User: The target is the UPF0346 protein SSIL_2092 from Bacillales, with this sequence: MKKSFYHFALTYRGGEWSDEKVRFAESMFLDHAFPKMSDSFEELTNYIEFQSDEYLTIGAFDQLWDLYESKFSI

The starting design is an 87-residue minibinder: GLVEEFFENAAIEARLVPIGLDLLSQMNAVKKAIKKENTPELEARLAELTAQFEYYAPQGKAVKAKQDVVSAKLMEKYGPDIIEYLN

Predicted structure:
Amino acid sequence: MKKSFYHFALTYRGGEWSDEKVRFAESMFLDHAFPKMSDSFEELTNYIEFQSDEYLTIGAFDQLWDLYESKFSI
Amino acid sequence: GLVEEFFENAAIEARLVPIGLDLLSQMNAVKKAIKKENTPELEARLAELTAQFEYYAPQGKAVKAKQDVVSAKLMEKYGPDIIEYLN
């Protein structure tokens, strides 16, 4: 079963705080409105642009998205 | 109480987030069209969409900021598991 981006990114919670992917995941977890079931790059980047905060950033998202795609790309 | 405030803010987000995402999707489409061949009609459309985005985006960010405070208070009062139950 393919995990959504949200559930993939959650696996970074509890990691090293110096890692911006970890900070992104922690902020995403607290964000009730985050699109948990979306696998759309455009929808997710638009969400982050509309609802960004100190840690919910496009830079961190791009890193997580690249890892997400590489893990589930065949 | 805190739970009531959480769901009031969530209802506001449920109204604002789809509006913001739709505006950004439309703006992105217009920007692509402008790159192909810009026209005064496309510039006017982008300006209209941008004005609408600027009206809604601060509201979206403000309610998220309020919700972050409420979520932190809920975690403090009831423990961290409360966030998973509410999400």

Where do they meet?

Model: All structures and outcomes discussed here are computed predictions rather than measurements. Binder helices 1 and 2 cover the target's helical stretch from N46 to Q51: V17, L21 and L24 lie along it, N28 hydrogen-bonds to target N46, and F53 and A57 rest against target F50. Binder K64 forms a salt bridge with target D53. At a second patch, binder F6, M75, I83, E84 and N87 meet target F29, L30, H32 and K36.

User: What does L24S+E84W do?

Model: The predicted effect is neutral, so the starting design remains the current lead. In helix 1, serine keeps L24's contact with target N46 but loses E49. In helix 3, tryptophan reaches target L10 as well as F29. A loss and a gain may cancel, though the pair cannot show that.

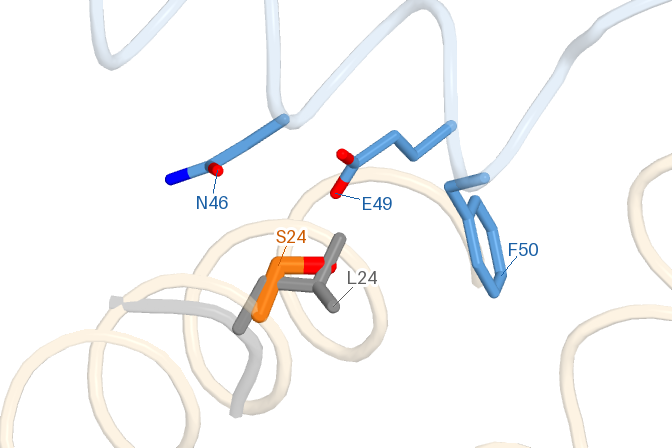
L24S beside target N46, E49 and F50, with the old side chain gray, the new one orange and target residues blue. Only one of the repeated predictions is pictured each time, with dashes for its possible hydrogen bonds; the text counts only contacts that most of the models share.

User: And G20L+A57N?

Model: This mutant is disfavored by the calculation. Leucine at binder position 20 gains packing against target F50, while asparagine at 57 nearly loses it. Binder L24 and K61 also lose contacts with target E49. Either crowding or a polar group beside the ring could be responsible.

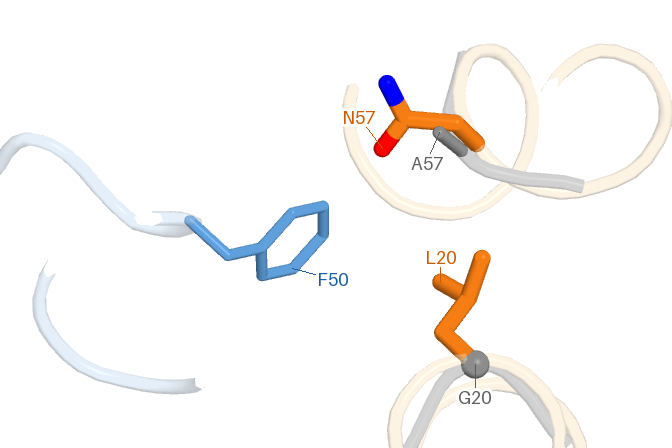
G20L+A57N around target F50, with the old binder laid onto the new pose.

User: What about F53L in binder helix 2?

Model: It is predicted to strengthen binding and becomes the current lead. Leucine sits against target F50 as phenylalanine does, and binder Y56 now joins in. The smaller hydrophobic side chain may let its neighbors settle around the ring.

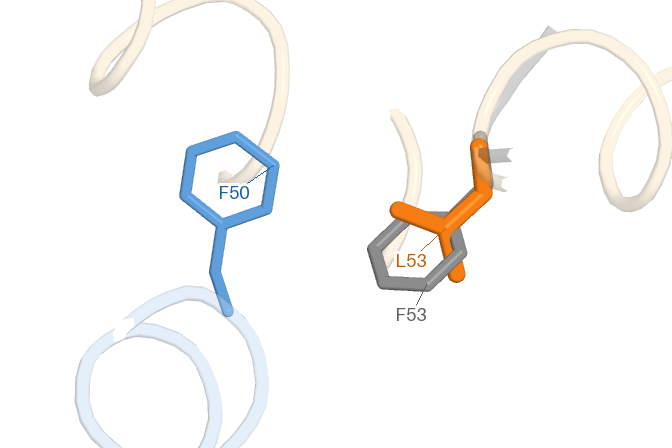
F53L next to target F50.

User: Suppose G60N+S71L is added to that.

Model: The predicted effect is positive, and both mutations are carried forward. In helix 2, G60 offers only a backbone hydrogen bond to target Q51, whereas asparagine bonds to Q51 and also lies against F50. Leucine at 71 makes a hydrophobic contact with target L30, which serine only grazes. Both changes look useful, but their contributions cannot be separated here.

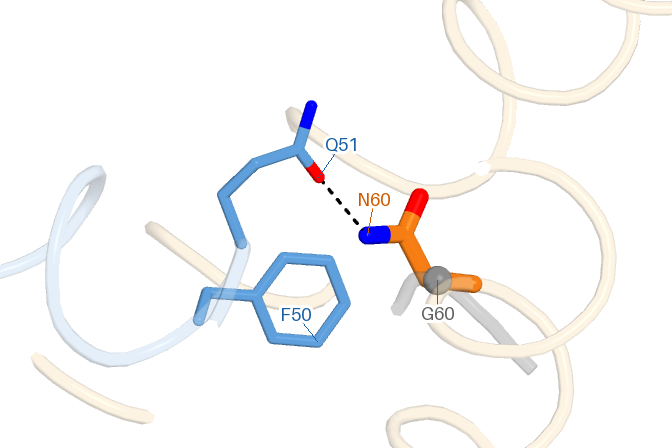
G60N with target F50 and Q51.

User: How does L21Y fare?

Model: It is strongly disfavored by the calculation. Binder L21 nestles against target N46 and Y47, and with tyrosine there the binder cannot be placed reliably. The ring may be too large, but there are no dependable new contacts to confirm that.

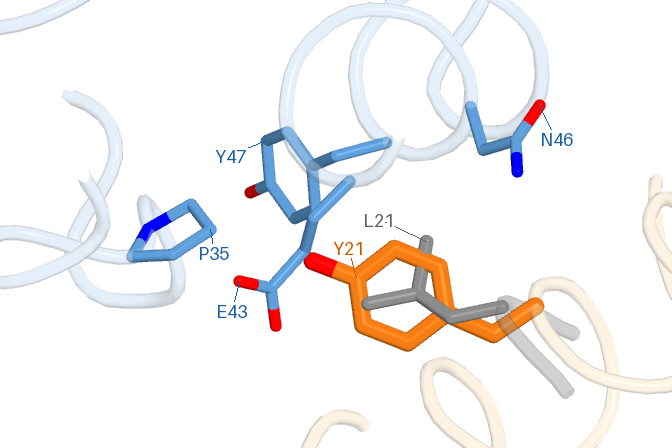
L21Y with target P35, E43, N46 and Y47.

User: What happens with L24E+N28K?

Model: Binding is predicted to weaken greatly, and the pose changes. In the current lead, L24 contacts target N46, E49 and F50, while N28 hydrogen-bonds to target E42 and N46. In the mutant, E24 lies against target W17 and S18, and K28 sits near the like charge of target R23. Glutamate may be unwelcome beside target E49, although either mutation could drive the shift.

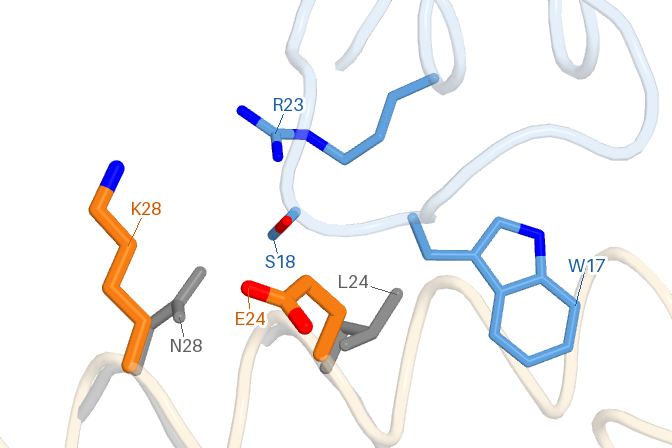
L24E+N28K near target W17, S18 and R23, with the old binder laid onto the new pose.

User: And L71E?

Model: The predicted effect is negative. Leucine's packing against target L30 gives way to glancing contact with L30 and H32, and binder N28 loses its hydrogen bond to target E42. A charged side chain seems a poor partner for the nonpolar L30.

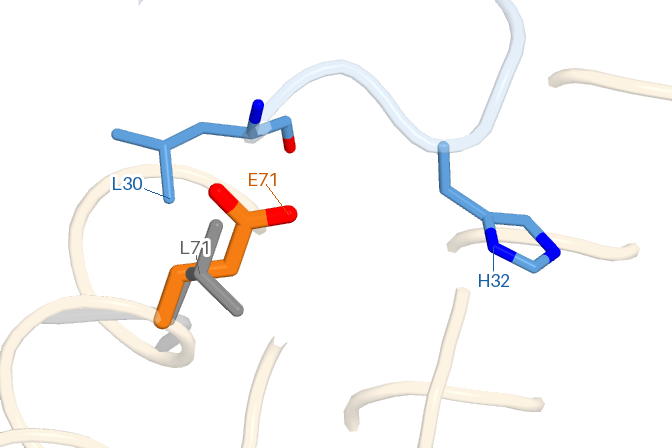
L71E beside target L30 and H32.

User: What comes of E13M+N87Q?

Model: Predicted binding is essentially unchanged, and neither mutation is kept. Methionine removes a negative charge near target D31, but gives up contact with A33 and a hydrogen bond to Q51. At the binder's tail, glutamine hydrogen-bonds to target K36 instead of H32. These trades may roughly balance.

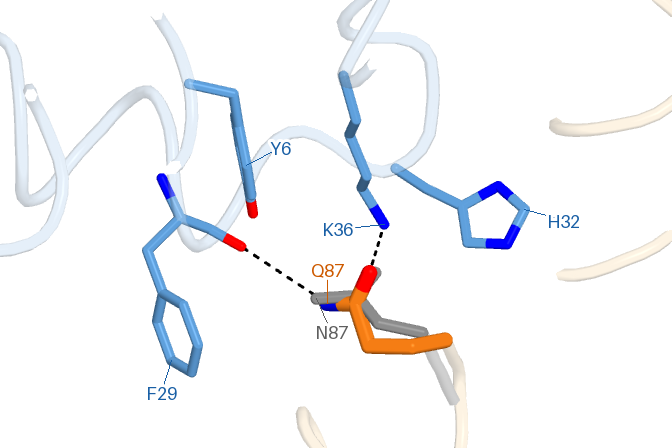
N87Q among target Y6, F29, H32 and K36.

User: How about E13Q?

Model: This mutant is favored by the calculation and becomes the current lead. Glutamine retains the contact with target A33 and the hydrogen bond to Q51, without placing a negative charge near D31. The likely benefit is less repulsion from a side chain of almost the same shape.

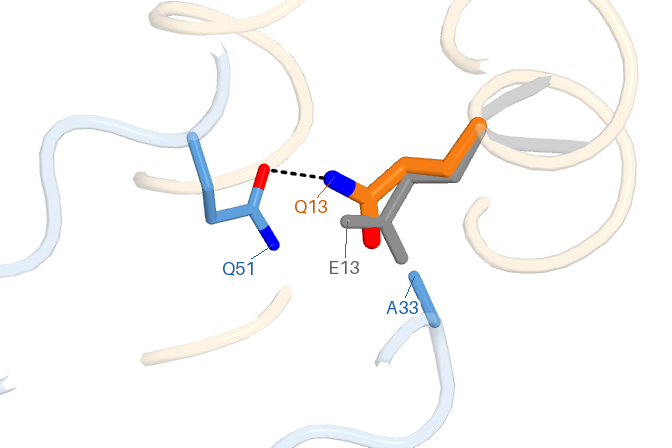
E13Q with target A33 and Q51.

User: What does L16N+L21V give?

Model: It is predicted to weaken binding. Binder position 16 only brushes target F50 with either side chain. Valine at 21 keeps target N46 and Y47 but falls short of E43, which leucine reaches. Binder V17 and A57 also lose target F50, and Q13 loses its bond to target Q51. Neither mutation can be blamed alone.

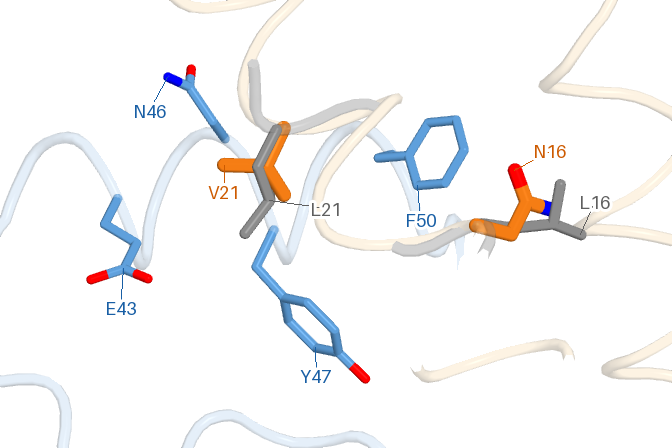
L16N+L21V with target E43, N46, Y47 and F50.

User: And G20Y?

Model: The calculation disfavors it. Tyrosine lies against target F50, which glycine hardly reaches, but binder L24 loses target E49 and F50, and Q13 no longer bonds to target Q51. Bulk here appears to displace existing helix 1 contacts.

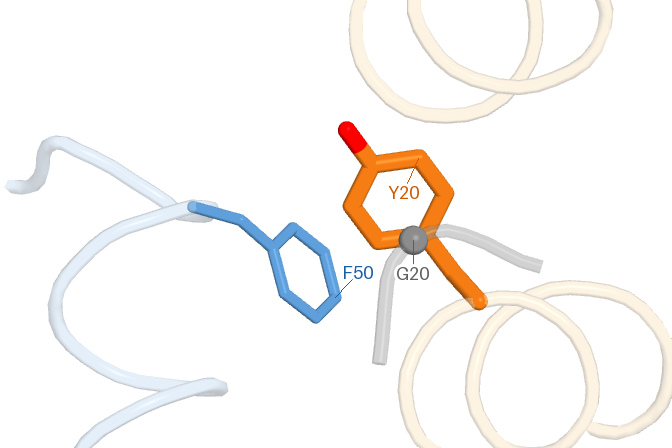
G20Y beside target F50.

User: What about V17W in the binder?

Model: The predicted effect is strongly negative. Tryptophan keeps valine's contacts with target Y47 and F50 and adds N46. However, binder L21 loses target Y47, A57 loses target F50, and Q13 loses its hydrogen bond. Despite some new contacts elsewhere, the large ring probably disrupts a close fit.

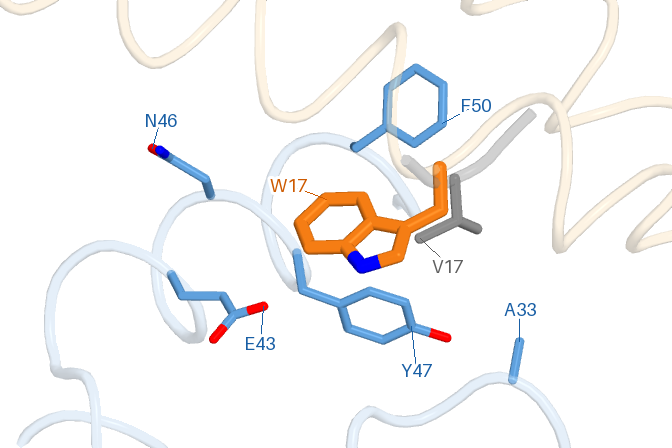
V17W among target A33, E43, N46, Y47 and F50.

User: How does Q13M+S25L do?

Model: It is predicted to weaken binding sharply. Methionine lacks glutamine's amide, and both the hydrogen bond to target Q51 and the contact with A33 disappear. Leucine at 25 presses against target E42, which serine only skims, putting a nonpolar group by a charged one. Both could be costly.

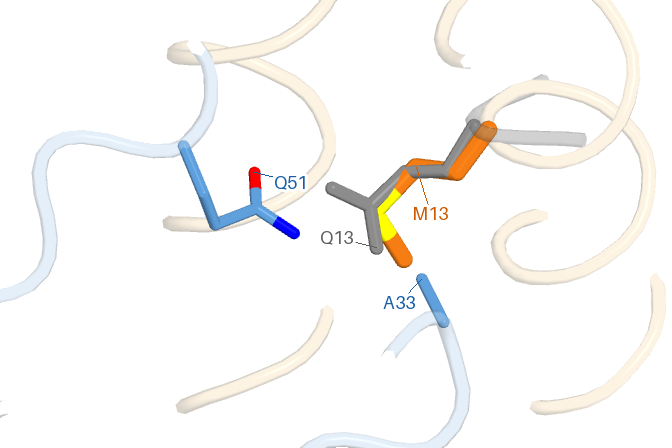
Q13M with target A33 and Q51.

User: What is the effect of L16A?

Model: It is disfavored by the calculation. Neither leucine nor alanine makes much contact with target F50, so direct contacts do not explain this. Binder Q13 loses its bond to target Q51 and V17 loses target F50, suggesting that L16 helps position its neighbors.

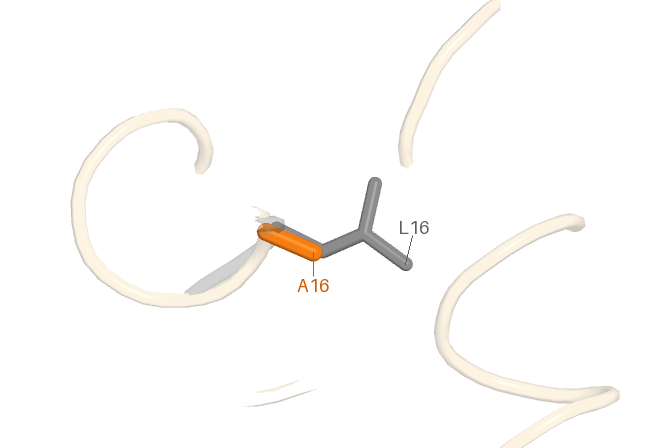
L16A, with no target residue close enough to be drawn.

User: And L24A?

Model: Binding is predicted to weaken. Leucine spans target N46, E49 and F50, while alanine reaches only N46, so reach probably matters. The neutral result for L24S+E84W limits that inference, though it involves a second mutation and a design in which L24 does not yet rest on F50.

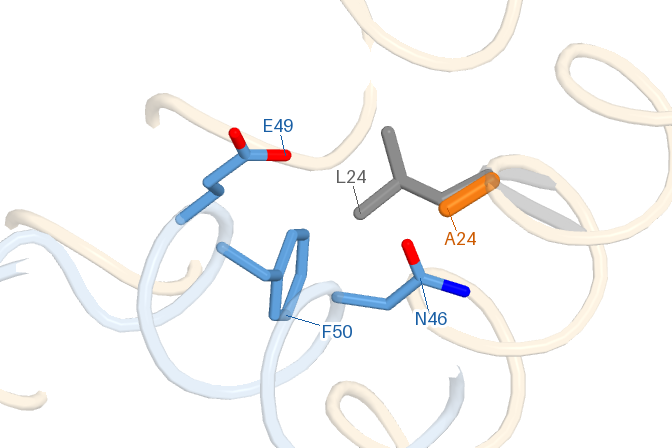
L24A beside target N46, E49 and F50.

User: What does N87L do?

Model: Its predicted effect is negative. The binder's terminal asparagine hydrogen-bonds to target H32. Leucine's side chain cannot do so and only grazes H32 and K36, apparently offering too little packing in exchange.

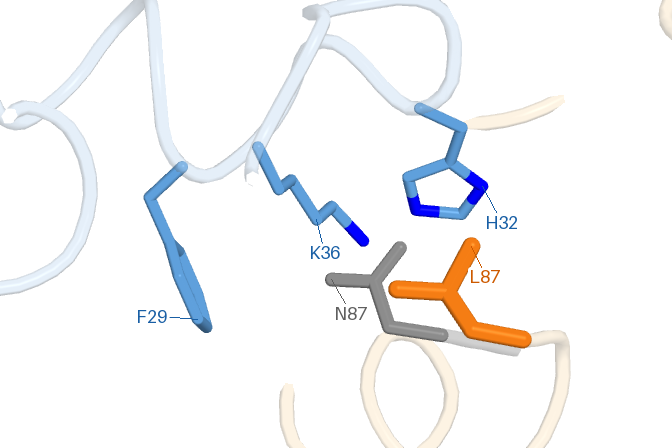
N87L near target F29, H32 and K36.

User: How about G20D?

Model: The calculation strongly disfavors it. Aspartate comes up against target F50, while binder V17 loses that ring, L24 loses target E49, and Q13 loses its hydrogen bond. Every mutant with a side chain at 20 fares worse, suggesting limited room, and burying a charge would add a further cost.

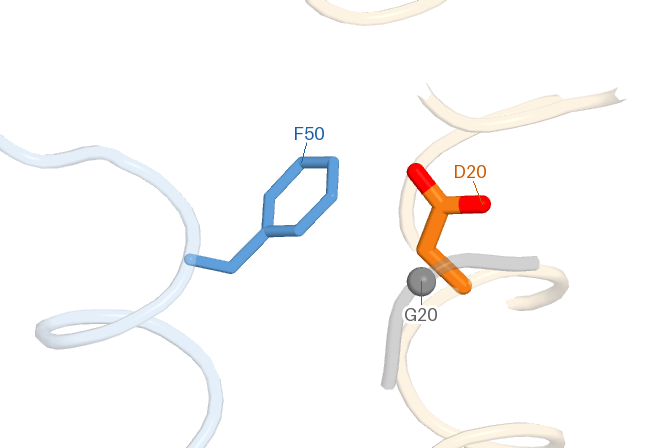
G20D next to target F50.

User: And Q13M by itself?

Model: It is predicted to weaken binding. Again the contact with target A33 and the bond to Q51 vanish, and binder N87 also loses its bond to target H32. Being uncharged thus seems insufficient at 13. The drop is smaller than with Q13M+S25L, implying that S25L adds harm in that pair.

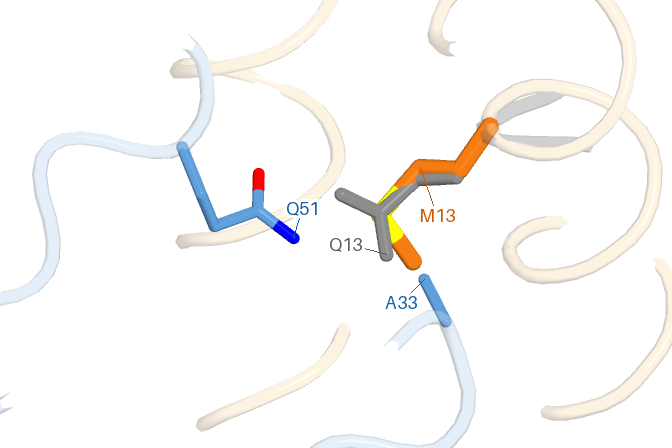
Q13M alone, beside target A33 and Q51.

User: Which design is best overall?

Model: The one carrying E13Q+F53L+G60N+S71L. The calculation strongly favors it over the start, and its interface is predicted with confidence.

Its sequence is: GLVEEFFENAAIQARLVPIGLDLLSQMNAVKKAIKKENTPELEARLAELTAQLEYYAPQNKAVKAKQDVVLAKLMEKYGPDIIEYLN

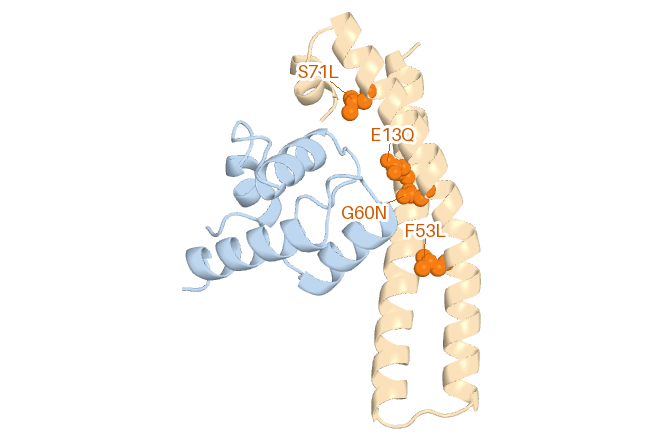
The whole final complex, with the target pale blue, the binder pale orange and side chains that differ from the start as orange spheres.

User: What does this target want from a binder?

Model: The predictions favor a close hydrophobic fit around target Y47 and F50, built from modest side chains: binder V17, L21, L24, L53 and A57, with glycine leaving room at 20 and L16 apparently giving indirect support. Around this core they favor neutral amides that can hydrogen-bond: Q13 and N60 to target Q51, N28 to target N46, and N87 to target H32, although N28 and N60 are never varied alone. Leucine is preferred to glutamate at 71, near target L30. The salt bridge from binder K64 to target D53 persists, as does the packing of binder F6, M75 and I83 at the second patch, but their importance is untested.

The predictions argue against large aromatics at binder positions 17, 20 and 21, against trimming L16 or L24 to alanine, and against replacing the amides at 13 and 87 with nonpolar groups. They also disfavor negative charge beside target F50, L30 or D31.